The surface covered by this nanobody combines helices and an adjoining loop, with several acidic side chains lying among aromatic and sulfur-containing ones. It belongs to a colicin immunity domain-containing protein from Gammaproteobacteria.

Target sequence: MSVLLLRFAKSFAVGRLSAVVFSEAYIELWKIARDKGLLFADAPVLSECLSSIFCAADMYCGDDELREEYEFNDEQLRSEVFRVLQVVESN

Starting nanobody: QVQLQESGGGLVQAGGSLRLSCAASGRTDTIQKIGWFRQAPGKEREFVATVGQASGIIVYADFVKGRFTLSRDNAKNMVYLQMNSLKPEDTAVYYCGARLKIIVGGEIRLAEYWGQGTQVTVSS

Backbone model:
Amino acid sequence: MSVLLLRFAKSFAVGRLSAVVFSEAYIELWKIARDKGLLFADAPVLSECLSSIFCAADMYCGDDELREEYEFNDEQLRSEVFRVLQVVESN
Amino acid sequence: QVQLQESGGGLVQAGGSLRLSCAASGRTDTIQKIGWFRQAPGKEREFVATVGQASGIIVYADFVKGRFTLSRDNAKNMVYLQMNSLKPEDTAVYYCGARLKIIVGGEIRLAEYWGQGTQVTVSS
């Protein structure tokens, strides 16, 4: 599951899908993986990466009128996911 | 299709404490974010503290500076705001607010729901 989540996040980071589709799908897949105990054996750096992406997706709001100042728009979410993925690759 | 009911407001001396409660009912499974906002006379409603339902991440407005603490009891669908070291400038109507994520016609739509508000008055 962790490798699939990581590959999915990489696909989003390079522009293969929209922020709204990514955020909805990633949140659900991460929760399923957590609830099934499929993430507990991950190395600390990978575990933190996948959870950081989950948190970023939860901070996403695609509606310009309802978005709070601390939330991500489409481009901000994509940039944050890219940044988090670079941390994993640097280790 | 979500109902929000606040309680716990009142009159308190500067430096005092209050605990606000928000009970959520209805389609609570659709809540993306829930939290507290306030509106002082002559001002726009401003964000105080919110929690992402999926992540559990809490965000506080800058003016809170550690004085308020948001917590929740998911089993009871309750969200709390513990307010300590209250100042007269904290005087406002405090609203529980929720953002829902719902599907309409195959598309994701966001909606906001608000409680009636609870008055907090801090005397000097």

Every structure and binding outcome described here is a computed prediction, not a measurement. Residues are numbered sequentially along each chain, without an antibody numbering scheme. Each round makes one mutation in the working design, meaning the best so far, and is judged against it.

Round 1 makes R99K in CDR3, where the binder's Arg99 rests on target Cys61, hydrogen bonds to the backbone of Leu66 and forms a salt bridge with Glu71. The mutation is predicted to diminish binding sharply, and Arg99 stays. The lysine variant cannot be placed reliably on the target. Positive charge alone seems insufficient, probably because arginine's broad guanidinium group can reach a backbone carbonyl and a carboxylate together.

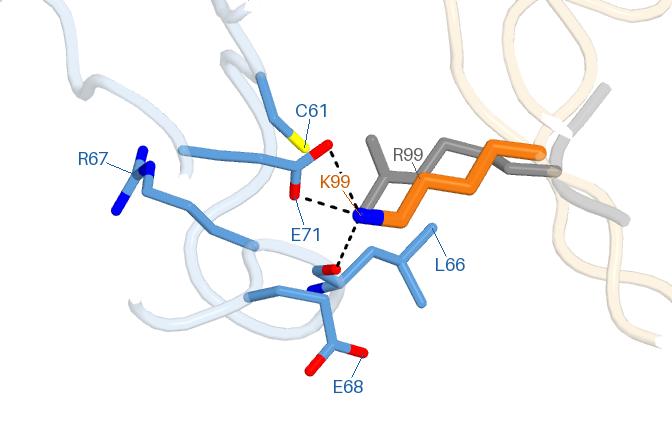
R99K near target Cys61, Leu66 and Glu71, with the old side chain in gray, the new one in orange and target residues in blue. Here and below, any dashes link polar atoms that lie close in one sampled model; the text counts only contacts that most of the models share.

Round 2 tries V59F in CDR2, replacing a valine that lies against target Tyr70. The variant is expected to be a weaker binder and is set aside. The phenylalanine keeps the Tyr70 contact and adds target Met59, so the contacts do not explain the loss. The ring may simply be too bulky to sit comfortably.

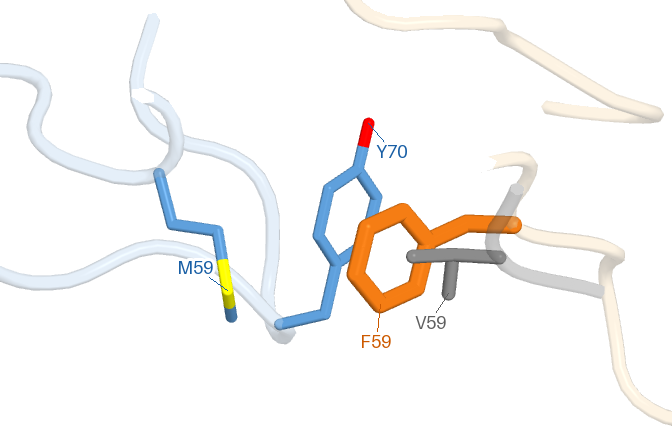
V59F beside target Met59 and Tyr70.

In round 3, I57L changes a CDR2 isoleucine that touches target Cys55. This is predicted to boost binding, and Leu57 enters the working design. The leucine leans on target Met59 instead, while binder Val59 also meets that methionine and framework Phe37 reaches target Glu68. The altered branching may let the neighboring side chains settle more closely onto the target.

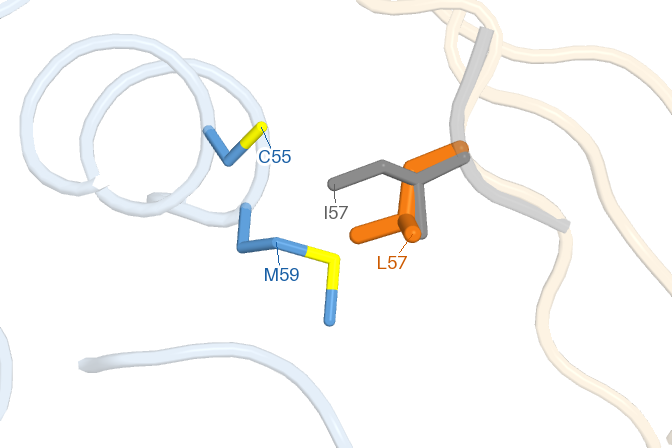
I57L with target Cys55 and Met59.

Round 4 introduces S55E in CDR2. The serine sits against target Phe54 and Asp58, hydrogen bonding to the aspartate through both its backbone and its side chain. The mutant is predicted to bind worse and is dropped. The glutamate finds no lasting partner, and the pose shifts: binder Gln53 bonds to target Lys31, the backbones of binder Gln53 and Ala54 bond to Asp58, and binder Phe37 leaves target Glu68. Repulsion between the new carboxylate and Asp58 is a likely cause.

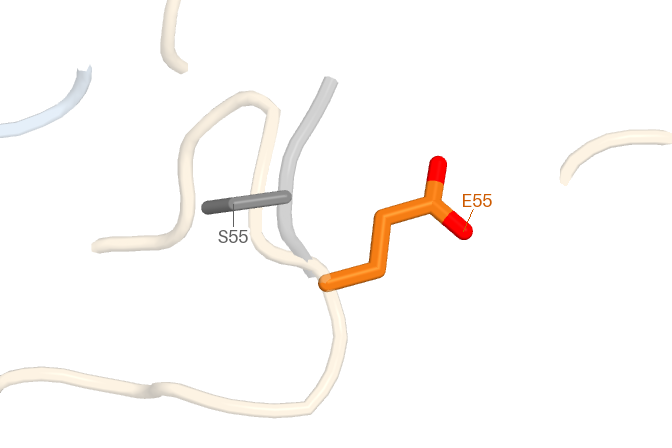
S55E, with the old binder laid onto the new pose and no target residue near enough to draw.

Round 5 makes L110N, at a CDR3 leucine that contacts target Leu66. The exchange is predicted to be tolerated, without a clear gain, so leucine remains. The asparagine touches target Asp63 instead, which suggests that one loop contact can stand in for another here.

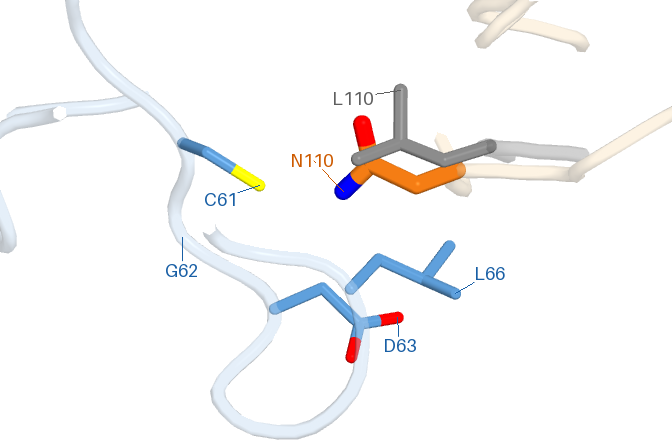
L110N among target Cys61, Gly62, Asp63 and Leu66.

With S55T, round 6 returns to the binder serine that touches target Phe54 and bonds to Asp58. Threonine is predicted to be damaging and is not kept. It still touches both residues and retains the side-chain hydrogen bond, but the backbone bond to Asp58 disappears. Its extra methyl group may hold the backbone out of position while offering little in return.

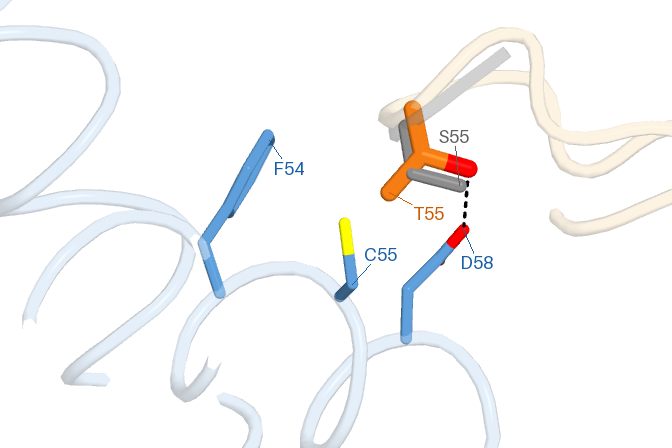
S55T next to target Phe54, Cys55 and Asp58.

Round 7 tests K101V in CDR3, where the lysine lies along target Glu24 and forms a salt bridge with it. A much weaker binder is expected, and Lys101 is retained. No dependable binding arrangement emerges with valine. Being short and uncharged, it cannot replace an ion pair that probably anchors this part of the loop.

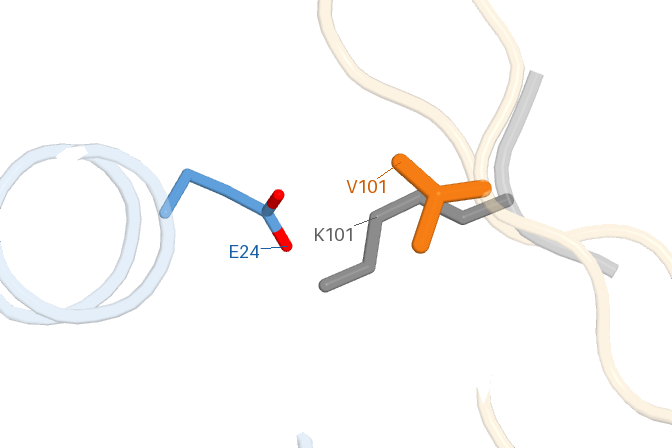
K101V and target Glu24.

In round 8, K33Y replaces a CDR1 lysine that hydrogen bonds to target Tyr70 and pairs with the charge of Glu71. The variant is predicted to bind far worse, so the lysine stays. The position of the mutant on the target is uncertain. Lost charge is a plausible reason, though the bulk of the ring could also contribute.

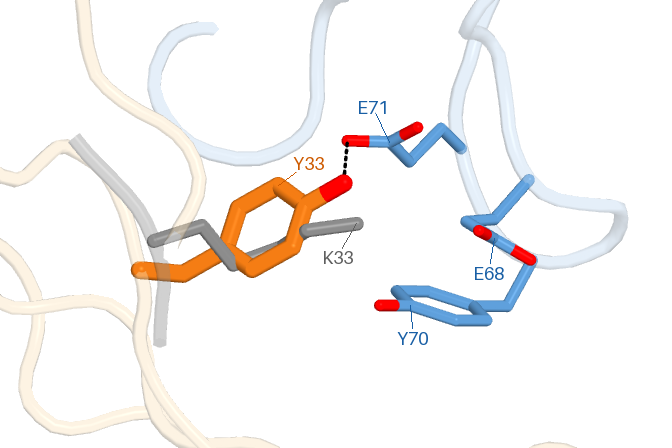
K33Y near target Glu68, Tyr70 and Glu71.

Round 9 makes G52F, at a CDR2 glycine that only grazes target Asp58. The mutation is predicted to be advantageous, and Phe52 joins Leu57 in the working design. The ring contacts target Asp58, Met59, Tyr70 and Glu71, apparently filling space that glycine leaves empty. Nearby, binder Gln32 gains a hydrogen bond to the Asp58 backbone, binder Thr50 trades its hydrogen bond to Tyr70 for packing, and binder Val59 loses touch with target Met59.

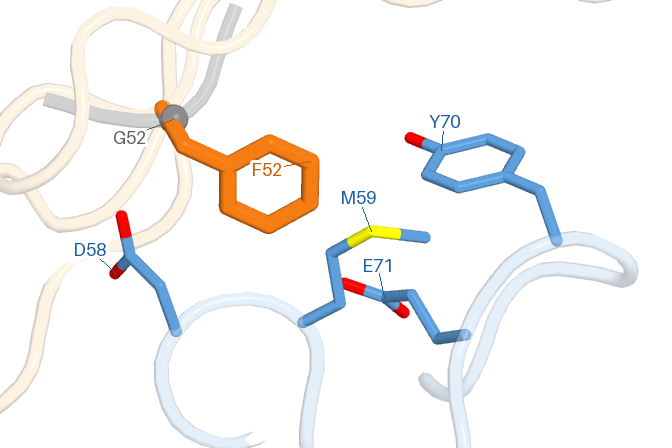
G52F with target Asp58, Met59, Tyr70 and Glu71.

Round 10 tries E112G in CDR3. This glutamate rests on target Leu66 and sits close to the like charge of target Glu68. Removing its side chain is predicted to diminish binding greatly, and Glu112 is kept. Glycine makes no persistent contact, and binder Gln32 loses its bond to the target Asp58 backbone. Lost packing and a more flexible CDR3 may outweigh any relief from charge repulsion.

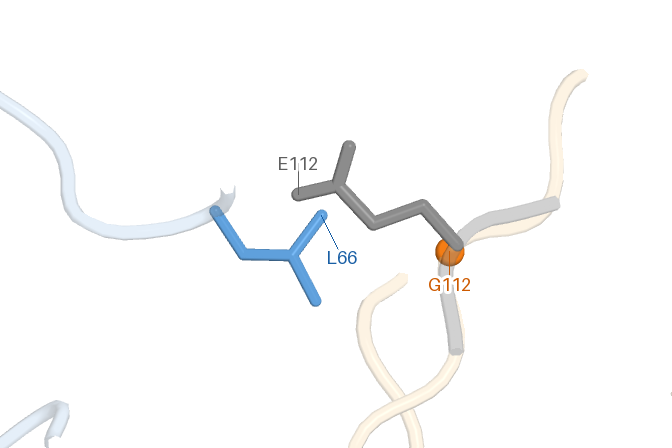
E112G beside target Leu66.

In round 11, I108M alters a CDR3 isoleucine that lies against target Glu24. Predicted binding is essentially unchanged, and the working design keeps isoleucine. Methionine touches the same glutamate, so either nonpolar side chain seems able to do the job.

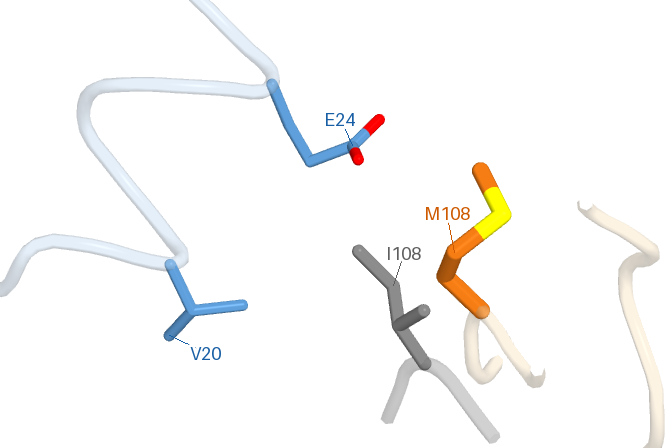
I108M near target Val20 and Glu24.

Round 12 puts I108K at the same position, again replacing the isoleucine on target Glu24. This variant is expected to be a weaker binder and is not carried forward. The lysine keeps the packing and adds a salt bridge to Glu24, so the contacts alone do not account for the result. It may compete with binder Lys101 for that carboxylate, or pay a cost for shedding water.

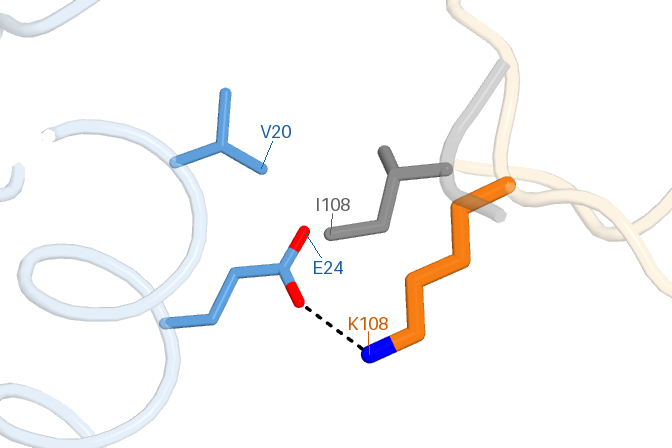
I108K near target Val20 and Glu24.

Round 13 makes F52Y, adding a hydroxyl to the binder ring that touches target Asp58, Met59, Tyr70 and Glu71. The variant is predicted to bind about equally well, and Phe52 stays. Tyrosine preserves those contacts and hydrogen bonds to Glu71, while binder Lys33 gains a salt bridge with target Glu68. The ring probably supplies most of the benefit, with the new polar bonds merely replacing bonds to water.

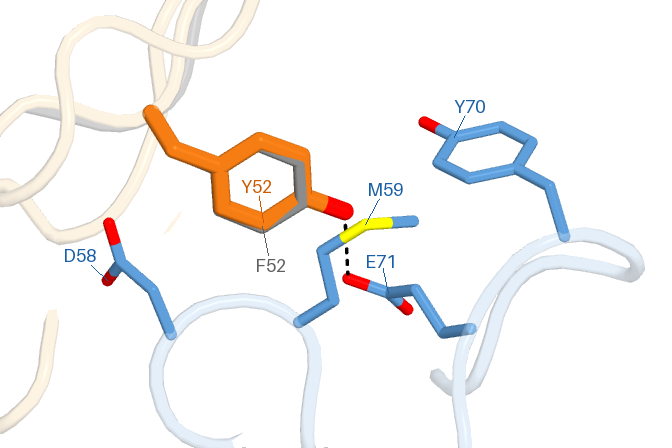
F52Y among target Asp58, Met59, Tyr70 and Glu71.

Round 14 tests K101N, replacing the binder lysine paired with target Glu24. The mutation is predicted to be severely damaging and is discarded. Asparagine holds no stable contact, binder Ile108 comes away from Glu24, and binder Gln32 loses its bond to the target Asp58 backbone. Together with the valine result, this suggests that the position needs length and positive charge, for which polarity is no substitute.

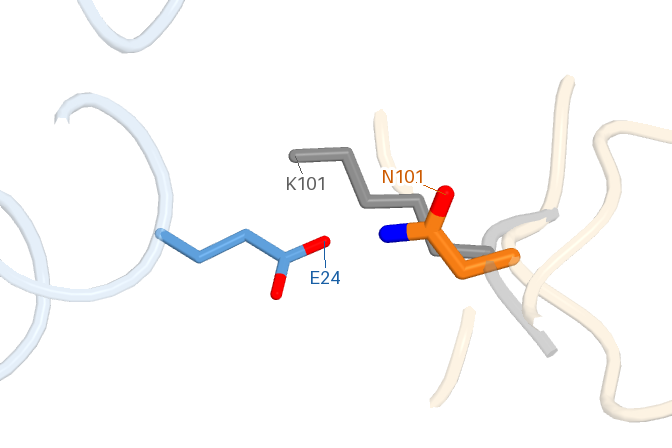
K101N and target Glu24.

In round 15, S55Y replaces the binder serine that contacts target Phe54 and hydrogen bonds to Asp58. Tyrosine is predicted to be tolerated but no better, so serine remains. The ring gives up the Asp58 bonds and spreads over target Trp30, Ser51, Phe54 and Cys55. Binder Leu57 also reaches Cys55, while binder Phe52 and Glu112 lose contact with target Glu71 and Leu66, respectively. Broad aromatic packing may repay the lost bonds in a way that glutamate and threonine cannot.

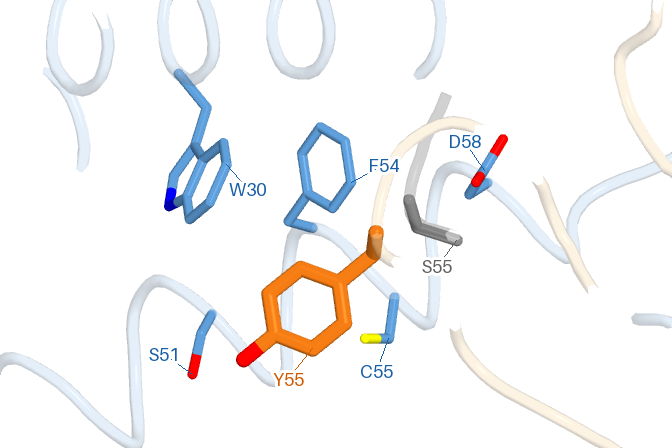
S55Y with target Trp30, Ser51, Phe54, Cys55 and Asp58.

Round 16 makes L57V, shortening the binder leucine that leans on target Met59. The change is predicted to boost binding, and Val57 is adopted. Valine touches both target Cys55 and Met59, whereas the starting isoleucine meets only the former and the outgoing leucine only the latter. A compact side chain may fit between them more easily, although isoleucine has not been tested alongside binder Phe52.

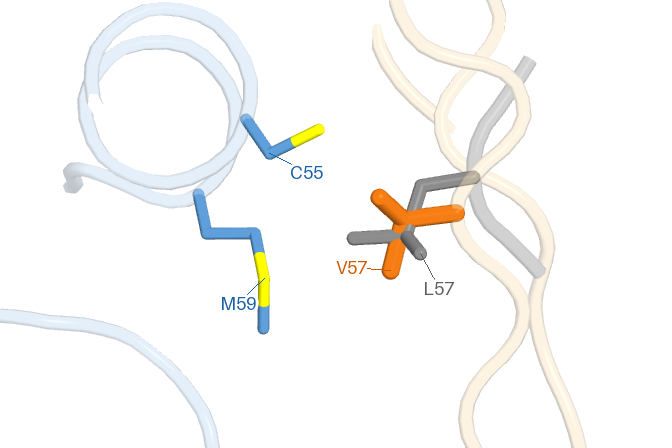
L57V beside target Cys55 and Met59.

The best design overall is G52F+I57V relative to the start, with position 57 reached by way of leucine. It is expected to be a far stronger binder than the starting nanobody, and its interface is modelled with confidence.

Final nanobody: QVQLQESGGGLVQAGGSLRLSCAASGRTDTIQKIGWFRQAPGKEREFVATVFQASGVIVYADFVKGRFTLSRDNAKNMVYLQMNSLKPEDTAVYYCGARLKIIVGGEIRLAEYWGQGTQVTVSS

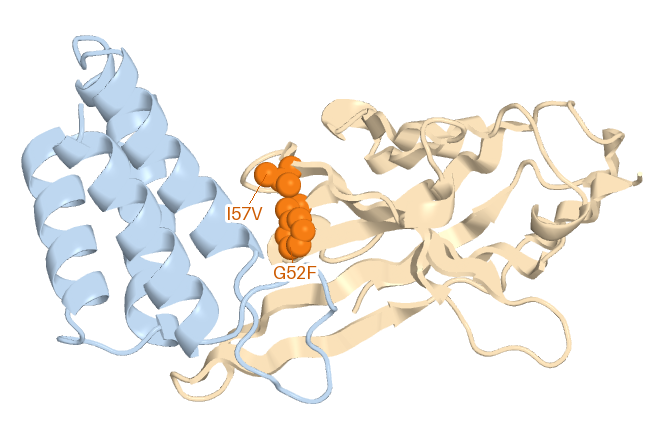
The whole final complex, with the target in pale blue, the binder in pale orange and the side chains of G52F+I57V as orange spheres.

The predictions favor a binder that meets this target's acidic residues with well-placed positive charges: Lys33 and Arg99 against target Glu71, and Lys101 against target Glu24. Every replacement tried at these positions carries a large predicted cost, even lysine for arginine. They also favor close nonpolar packing from CDR2 across target Cys55, Met59 and Tyr70, with an aromatic ring at binder position 52 and compact valines at 57 and 59. Binder position 55 suits either a serine bonded to target Asp58 or a tyrosine lying on the neighboring surface. In CDR3, position 108 accepts isoleucine or methionine, and 110 accepts leucine or asparagine.

The models argue against glutamate or threonine at binder position 55, phenylalanine at 59, a second lysine beside target Glu24, and glycine in place of binder Glu112. An added contact or salt bridge is no guarantee of better predicted binding. The gains come from fitting nonpolar CDR2 side chains to the surface while leaving the charged anchors intact.